An arginine projects from a helix at the binding site on the target, a bacterial XRE family transcriptional regulator. Aromatic and other basic side chains surround it, with an acidic patch nearby. The binder is an antibody Fv. All structures and binding outcomes are computational estimates, and none has been measured.

Target sequence: MHLQSGETLRALMKQRGFSMARMGRYAGVSQSFIHRLCTGEKRSCKPRTAEHIAEALDVPVSLLFVLKESPTRGRNVHGSSTRKGSAA

Starting design: VH: QVQLQQPGAELVMPGASVKLSCKASGYTFTKFSMHWVKQRPGEGLEWIGEIFPRRGVSNDNQKFKGKATLTVDKSSSTAYMQLSSLTSEDSAVYYCARQDYLGPPVAGLDYWGQGTSVTVSS VL: DIQMTQSPSSLSASLGGKVTITCKASQDIDSYLAWYQHKPGKGPRLLIHYASKLAPGIPSRFSGSGSGRDYSFSISNLEPVDIATYYCLQLQDLPTFGAGTKLELK

A model of the two together, with the target as the first chain:
Amino acid sequence: MHLQSGETLRALMKQRGFSMARMGRYAGVSQSFIHRLCTGEKRSCKPRTAEHIAEALDVPVSLLFVLKESPTRGRNVHGSSTRKGSAA
Amino acid sequence: QVQLQQPGAELVMPGASVKLSCKASGYTFTKFSMHWVKQRPGEGLEWIGEIFPRRGVSNDNQKFKGKATLTVDKSSSTAYMQLSSLTSEDSAVYYCARQDYLGPPVAGLDYWGQGTSVTVSS
Amino acid sequence: DIQMTQSPSSLSASLGGKVTITCKASQDIDSYLAWYQHKPGKGPRLLIHYASKLAPGIPSRFSGSGSGRDYSFSISNLEPVDIATYYCLQLQDLPTFGAGTKLELK
């Protein structure tokens, strides 16, 4: 899942009294991992981690994270026998 | 009324285990973490660990690894700490205390139990 | 672990006076620090959180300040009920207490 805004994450953590270390303990990741999410150096995490972060902040996951883009249409067209104009 | 109710005293034999309880009332149990703190006679406060009732996840002081185990029963809003392999060093007052998720930034341990005095008999 | 060095270990002061207690962290704790009052036979009482914010119902004669590694706690206009032991607690990482300061009145 992709974090929409590191600034929003940090702001909610401050509002809820979650230090980066405490959020790491809750979500099962390191303090460094949380720091990198807040700064934007890291923009993705496992769905389970995203769920735990959102749970700690008492917000919907969709407020903070979006699903990774699915490249299925582009890869399926290029990687299969159904080439553009020939297949389908 | 927020309350954290602890038994007043426990007398236990060396080498045994004891399970201390902390019954919470007056708030939503799963929206706050629960901490445990030790104080030996004439000594300061020592942090033991924290449990998050919603997930059942705990974070413990390495000093208490293998000594203290934190659990919760969400249906009864009760936190537990089991102390194992008791020695005279475990004779102390043990407090439970909650931490607010919804309060101001970096909320402290805002409500405390009155403590359970554990005496490990000789 | 983050160690908290609390000073002094004991204080003696007059009614109506002011005292100051300090805590120094072994590393930057970003103001994730609380102050507690502890009286025998009772659970500790939260006085200050986030280094400087008064807890609900705490009189303004209690105050806290500081940042980074260096924090101070003060009681002005001392009253007999202020006889207690006072502790800082850092909450930046795995929580750790200062050793405590025992306050007595002259």

Numbering is sequential along each chain. Residues marked VH or VL belong to the binder, and all others to the target. Initially, Arg22 forms hydrogen bonds with VH Ser33 and VH Gln99 and a salt bridge with VH Glu50. Each variant is built from and compared with the reference, the best design up to that point.

## Variant 1: VH 99 and 102

Methionine in place of VH Gln99 and phenylalanine in place of VH Leu102 leave predicted affinity essentially unchanged. The methionine lies against Arg22 where glutamine made a hydrogen bond. The phenylalanine meets Asp58, whereas leucine only grazed Arg16. VH Glu50 loses its salt bridge to Arg22, so gains and losses may cancel. The starting design remains the reference.

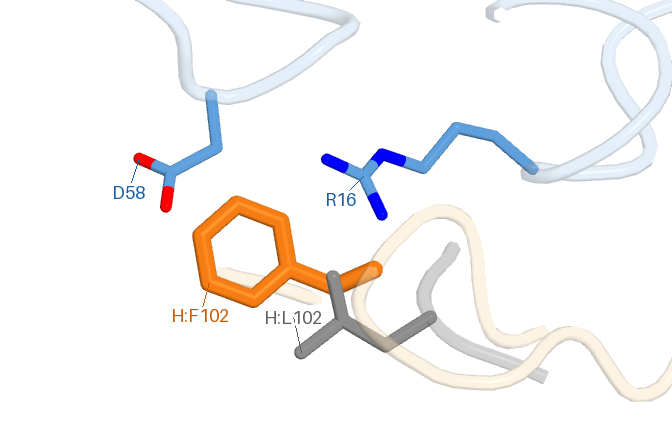
Phenylalanine in place of VH Leu102 near Arg16 and Asp58, with the old side chain gray, the new one orange and target residues blue. Throughout, dashed lines are the polar contacts of just the one model drawn; the discussion ignores those that don't recur across predictions.

## Variant 2: VH 99 and 107

Methionine in place of VH Gln99, with threonine in place of VH Ala107, is expected to enhance affinity. Methionine again rests on Arg22, and VH Glu50 again loses that partner. Threonine reaches Gly17, where alanine made no lasting contact. New hydrogen bonds join the VH Asp100 backbone to Arg22 and VL Tyr32 to the Phe18 backbone. A closer fit along the Gly17 loop may explain the gain. Both replacements are kept.

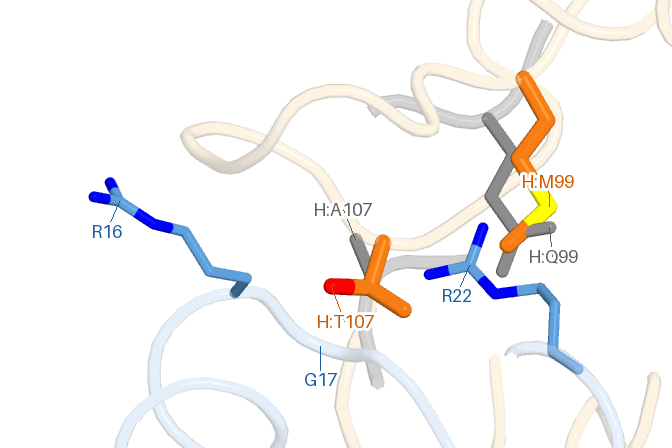
Methionine at VH 99 and threonine at VH 107, with Arg16, Gly17 and Arg22.

## Variant 3: VH 54 and VL 93

With threonine in place of VH Arg54 and serine in place of VL Asp93, predicted affinity is lower. The original residues form salt bridges with Glu55 and Arg25, respectively, which the small neutral replacements only brush. VL Asp30 also loses a salt bridge to Lys14. Lost charge pairing is the likely cost, and the reference stands.

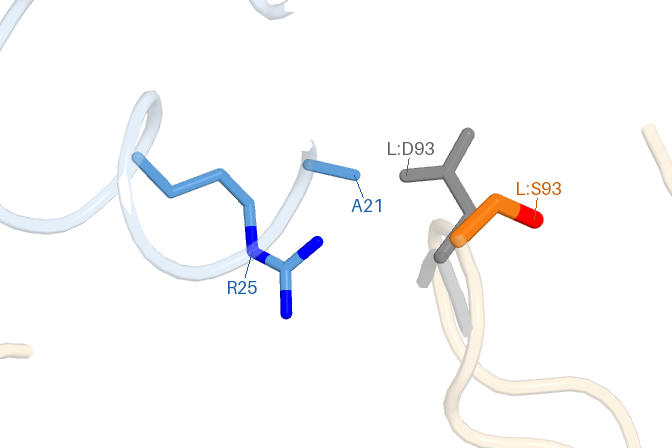
Serine in place of VL Asp93, beside Ala21 and Arg25.

## Variant 4: VH 101 and VL 92

Leucine in place of VH Tyr101 and glutamate in place of VL Gln92 give higher predicted affinity. Tyrosine lay against Phe18 and Tyr26, which leucine touches only lightly. Glutamate retains the backbone hydrogen bond to Ser19, and VH Pro105 gains contact with Arg16. Added negative charge may suit this basic surface, but the contacts do not clearly explain the gain. This variant becomes the reference.

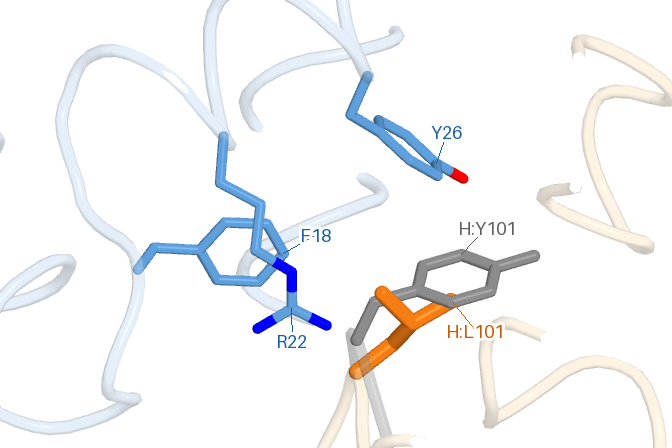
Leucine in place of VH Tyr101, with Phe18, Arg22 and Tyr26.

## Variant 5: VH 54 and VL 93

Glutamate in place of VH Arg54, with tyrosine in place of VL Asp93, is expected to reduce affinity sharply. The complex cannot be modelled reliably, so the new contacts are unknown. Glutamate would put like charge beside Glu55, and tyrosine cannot reproduce the salt bridge to Arg25. Neither is kept.

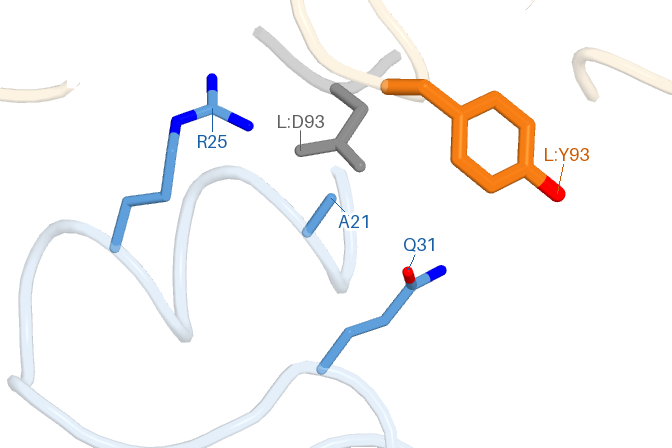
Tyrosine in place of VL Asp93, with Ala21, Arg25 and Gln31.

## Variant 6: VH 99 and 100

Predicted affinity is much lower with arginine in place of VH Met99 and glutamate in place of VH Asp100. The arginine hydrogen-bonds to the Gly17 backbone but brings positive charge close to Arg22, a probable source of repulsion. The VH 100 backbone loses its hydrogen bond to Arg22, and VH Glu50 switches from Arg25 to Arg22. The reference is retained.

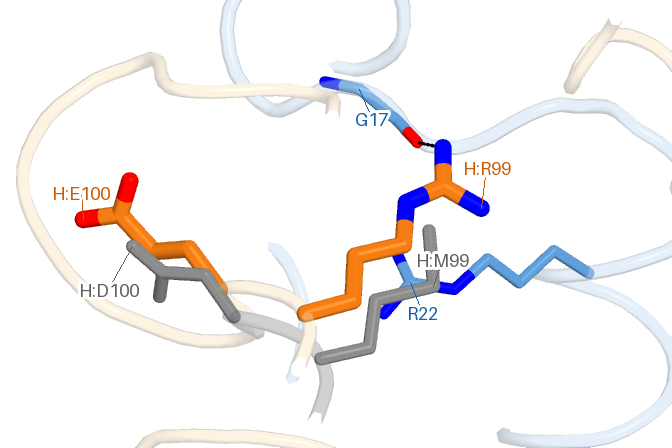
Arginine at VH 99 and glutamate at VH 100, with Gly17 and Arg22.

## Variant 7: VH 52 and VL 30

Glycine in place of VH Phe52 and asparagine in place of VL Asp30 lower predicted affinity greatly. No dependable binding mode emerges. In the reference, the phenyl ring covers Arg25 and Tyr26, while the aspartate only skims Arg10. Losing the ring is thus the likelier cause, although it is not tested alone. Both replacements are dropped.

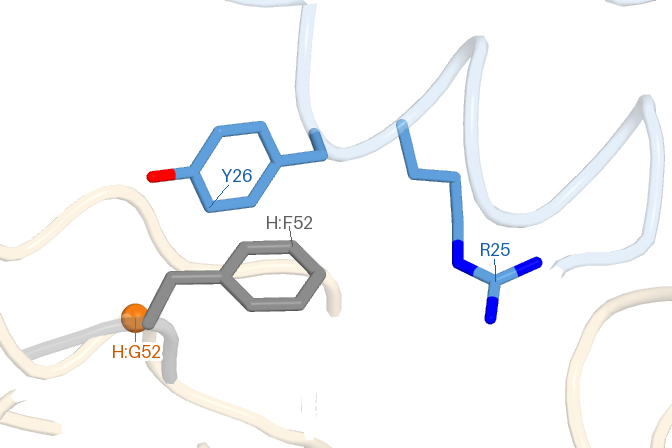
Glycine in place of VH Phe52 near Arg25 and Tyr26, with the variant laid onto the earlier pose.

## Variant 8: VH 52 and 55

With methionine in place of VH Phe52 and glycine in place of VH Arg55, predicted affinity is far lower. The binder's placement is uncertain. The original arginine lies along Tyr26 and His52 and hydrogen-bonds to the Tyr26 backbone. Glycine has no side chain to do this, and flexible methionine may substitute poorly for a flat ring. The reference stays.

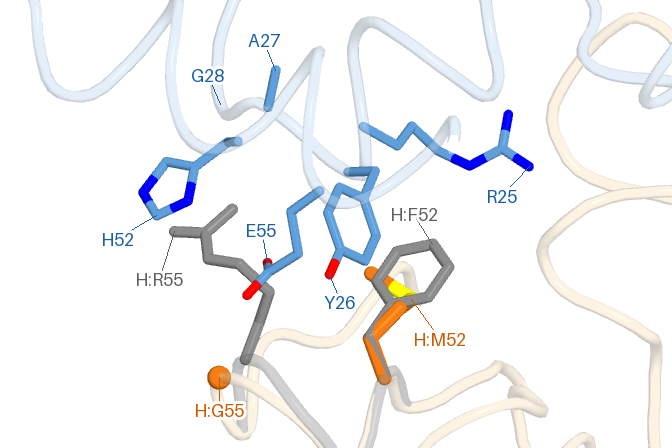
Methionine at VH 52 and glycine at VH 55, laid onto the earlier pose, near Arg25, Tyr26, His52 and Glu55.

## Variant 9: VH 52 and 54

Valine in place of VH Phe52 and tryptophan in place of VH Arg54 are expected to reduce affinity substantially. The model yields no trustworthy complex. Valine is probably too short to span Arg25 and Tyr26, and tryptophan removes the positive charge facing Glu55. Neither is carried forward.

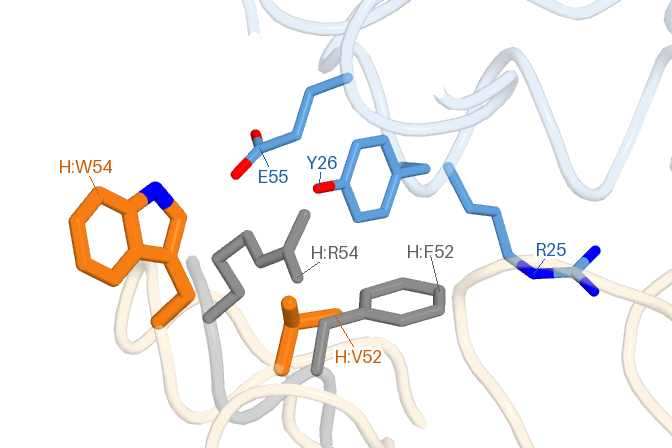
Valine at VH 52 and tryptophan at VH 54, with Arg25, Tyr26 and Glu55.

## Variant 10: VH 31 and 100

Arginine in place of VH Lys31, with alanine in place of VH Asp100, raises predicted affinity. Lysine has no persistent contact in the reference, whereas arginine forms a salt bridge with Asp58, perhaps through its longer reach. Alanine preserves the hydrogen bond to Arg22, which uses the binder's backbone, and VH Ser33 gains one to the same residue. Both replacements enter the reference.

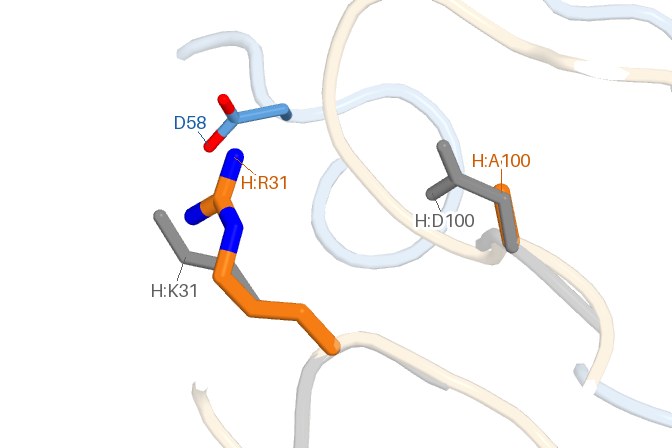
Arginine at VH 31 and alanine at VH 100, with Asp58.

## Variant 11: VH 100 and 107

Aspartate in place of VH Ala100 and alanine in place of VH Thr107, both reversions, are expected to reduce affinity. The backbone bond to Arg22 persists, but contact with Gly17 fades. VH Pro105 leaves Arg16, and VL Tyr32 loses its bond to the Phe18 backbone. As in variant 2, this suggests that threonine supports the fit along the loop, although its effect is not isolated. The reference holds.

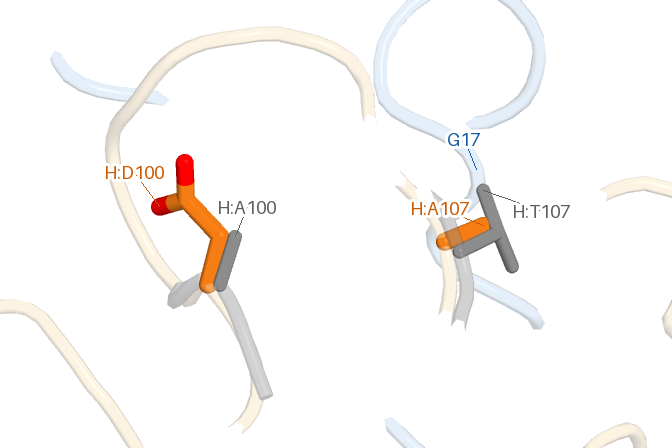
Aspartate at VH 100 and alanine at VH 107, with Gly17.

## Variant 12: VH 102 and 103

Predicted affinity is about the same with phenylalanine in place of VH Leu102 and serine in place of VH Gly103. Leucine already contacts Ala56 and Asp58, and the ring adds Glu55. Serine, like glycine, only grazes Arg16, and VH Pro105 loses contact there, possibly offsetting the added surface. Neither is adopted.

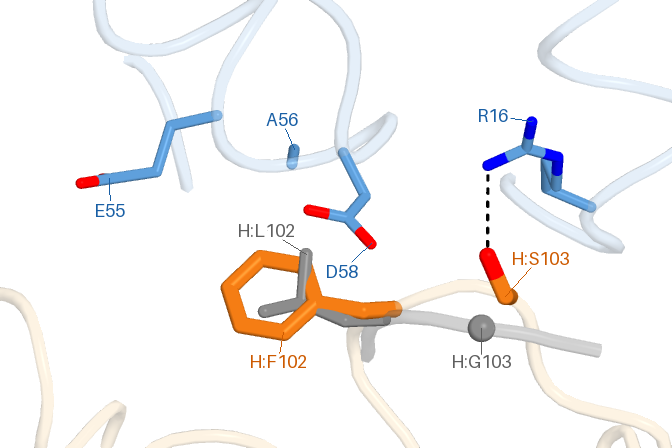
Phenylalanine at VH 102 and serine at VH 103, with Arg16, Glu55, Ala56 and Asp58.

## Variant 13: VH 33 and 54

Threonine in place of VH Ser33 and tyrosine in place of VH Arg54 give lower predicted affinity. Threonine keeps the hydrogen bond to Arg22. Tyrosine rests on Glu55 without a salt bridge, and VH Arg55 no longer lies against Tyr26. Bulk alone appears insufficient opposite Glu55. The reference is unchanged.

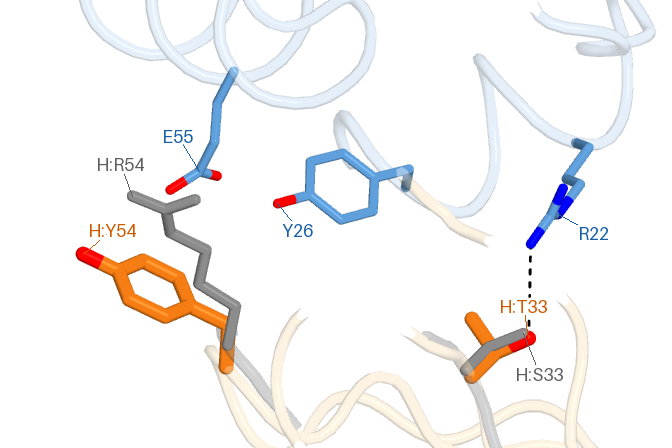
Threonine at VH 33 and tyrosine at VH 54, with Arg22, Tyr26 and Glu55.

## Variant 14: VL 91 and 92

With phenylalanine in place of VL Leu91 and glycine in place of VL Glu92, predicted affinity falls. Phenylalanine is as marginal to Ser19 as leucine was. Glycine loses the backbone hydrogen bond to Ser19 that both glutamine and glutamate make, perhaps because it loosens the loop. Both are discarded.

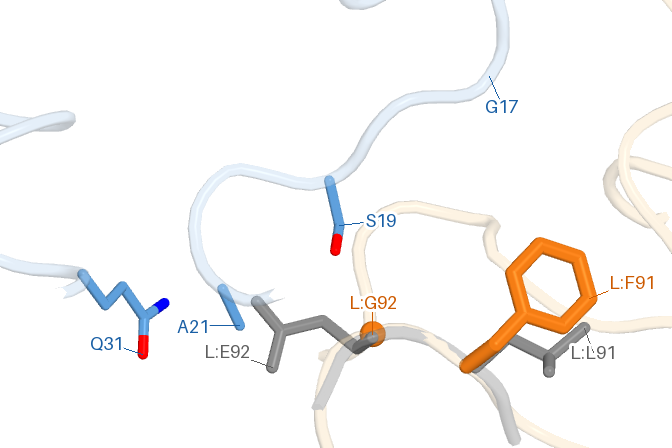
Phenylalanine at VL 91 and glycine at VL 92, with Gly17, Ser19, Ala21 and Gln31.

## Variant 15: VH 50 and 55

Tyrosine in place of VH Glu50 and isoleucine in place of VH Arg55 are expected to reduce affinity markedly. No reliable arrangement is found. Tyrosine cannot supply the salt bridge to Arg25, nor isoleucine the side-chain hydrogen bonds to His52 and the Tyr26 backbone. Either loss could account for the result, and the reference remains.

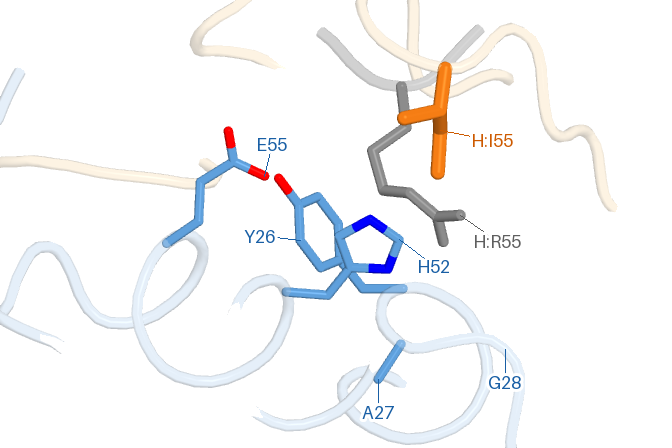
Isoleucine in place of VH Arg55, with Tyr26, Ala27, Gly28, His52 and Glu55.

## Final design

Variant 10 is the best overall, with predicted affinity far higher than at the start and a moderately confident modelled interface. It carries VH Arg31, Met99, Ala100, Leu101 and Thr107, and VL Glu92.

Final sequence: VH: QVQLQQPGAELVMPGASVKLSCKASGYTFTRFSMHWVKQRPGEGLEWIGEIFPRRGVSNDNQKFKGKATLTVDKSSSTAYMQLSSLTSEDSAVYYCARMALLGPPVTGLDYWGQGTSVTVSS VL: DIQMTQSPSSLSASLGGKVTITCKASQDIDSYLAWYQHKPGKGPRLLIHYASKLAPGIPSRFSGSGSGRDYSFSISNLEPVDIATYYCLQLEDLPTFGAGTKLELK

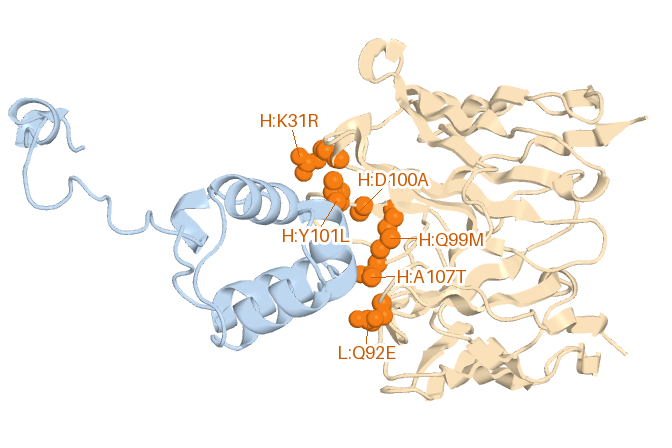
The final complex, with the target pale blue, the binder pale orange and side chains that differ from the start as orange spheres.

## What the predictions favor

Because replacements come in pairs, preferences at single positions are inferences. Around Arg22, the predictions favor neutral partners: methionine at VH 99, a hydroxyl at VH 33 and the backbone of VH 100. Arg25 is matched by acidic residues at VH 50 and VL 93, and the acidic patch by arginines at VH 54 and VH 31, facing Glu55 and Asp58.

Tyr26 is best served by phenylalanine at VH 52 and arginine at VH 55, with leucine at VH 101 alongside. The loop from Gly17 to Ser19 suits threonine at VH 107, tyrosine at VL 32 and a backbone hydrogen bond from VL 92. Extra bulk at VH 102 brings no evident benefit. The predictions argue against positive charge at VH 99, glycine at VL 92, loss of the charge pairs with Arg25 or Glu55, and removal of the VH 52 ring or the VH 55 arginine.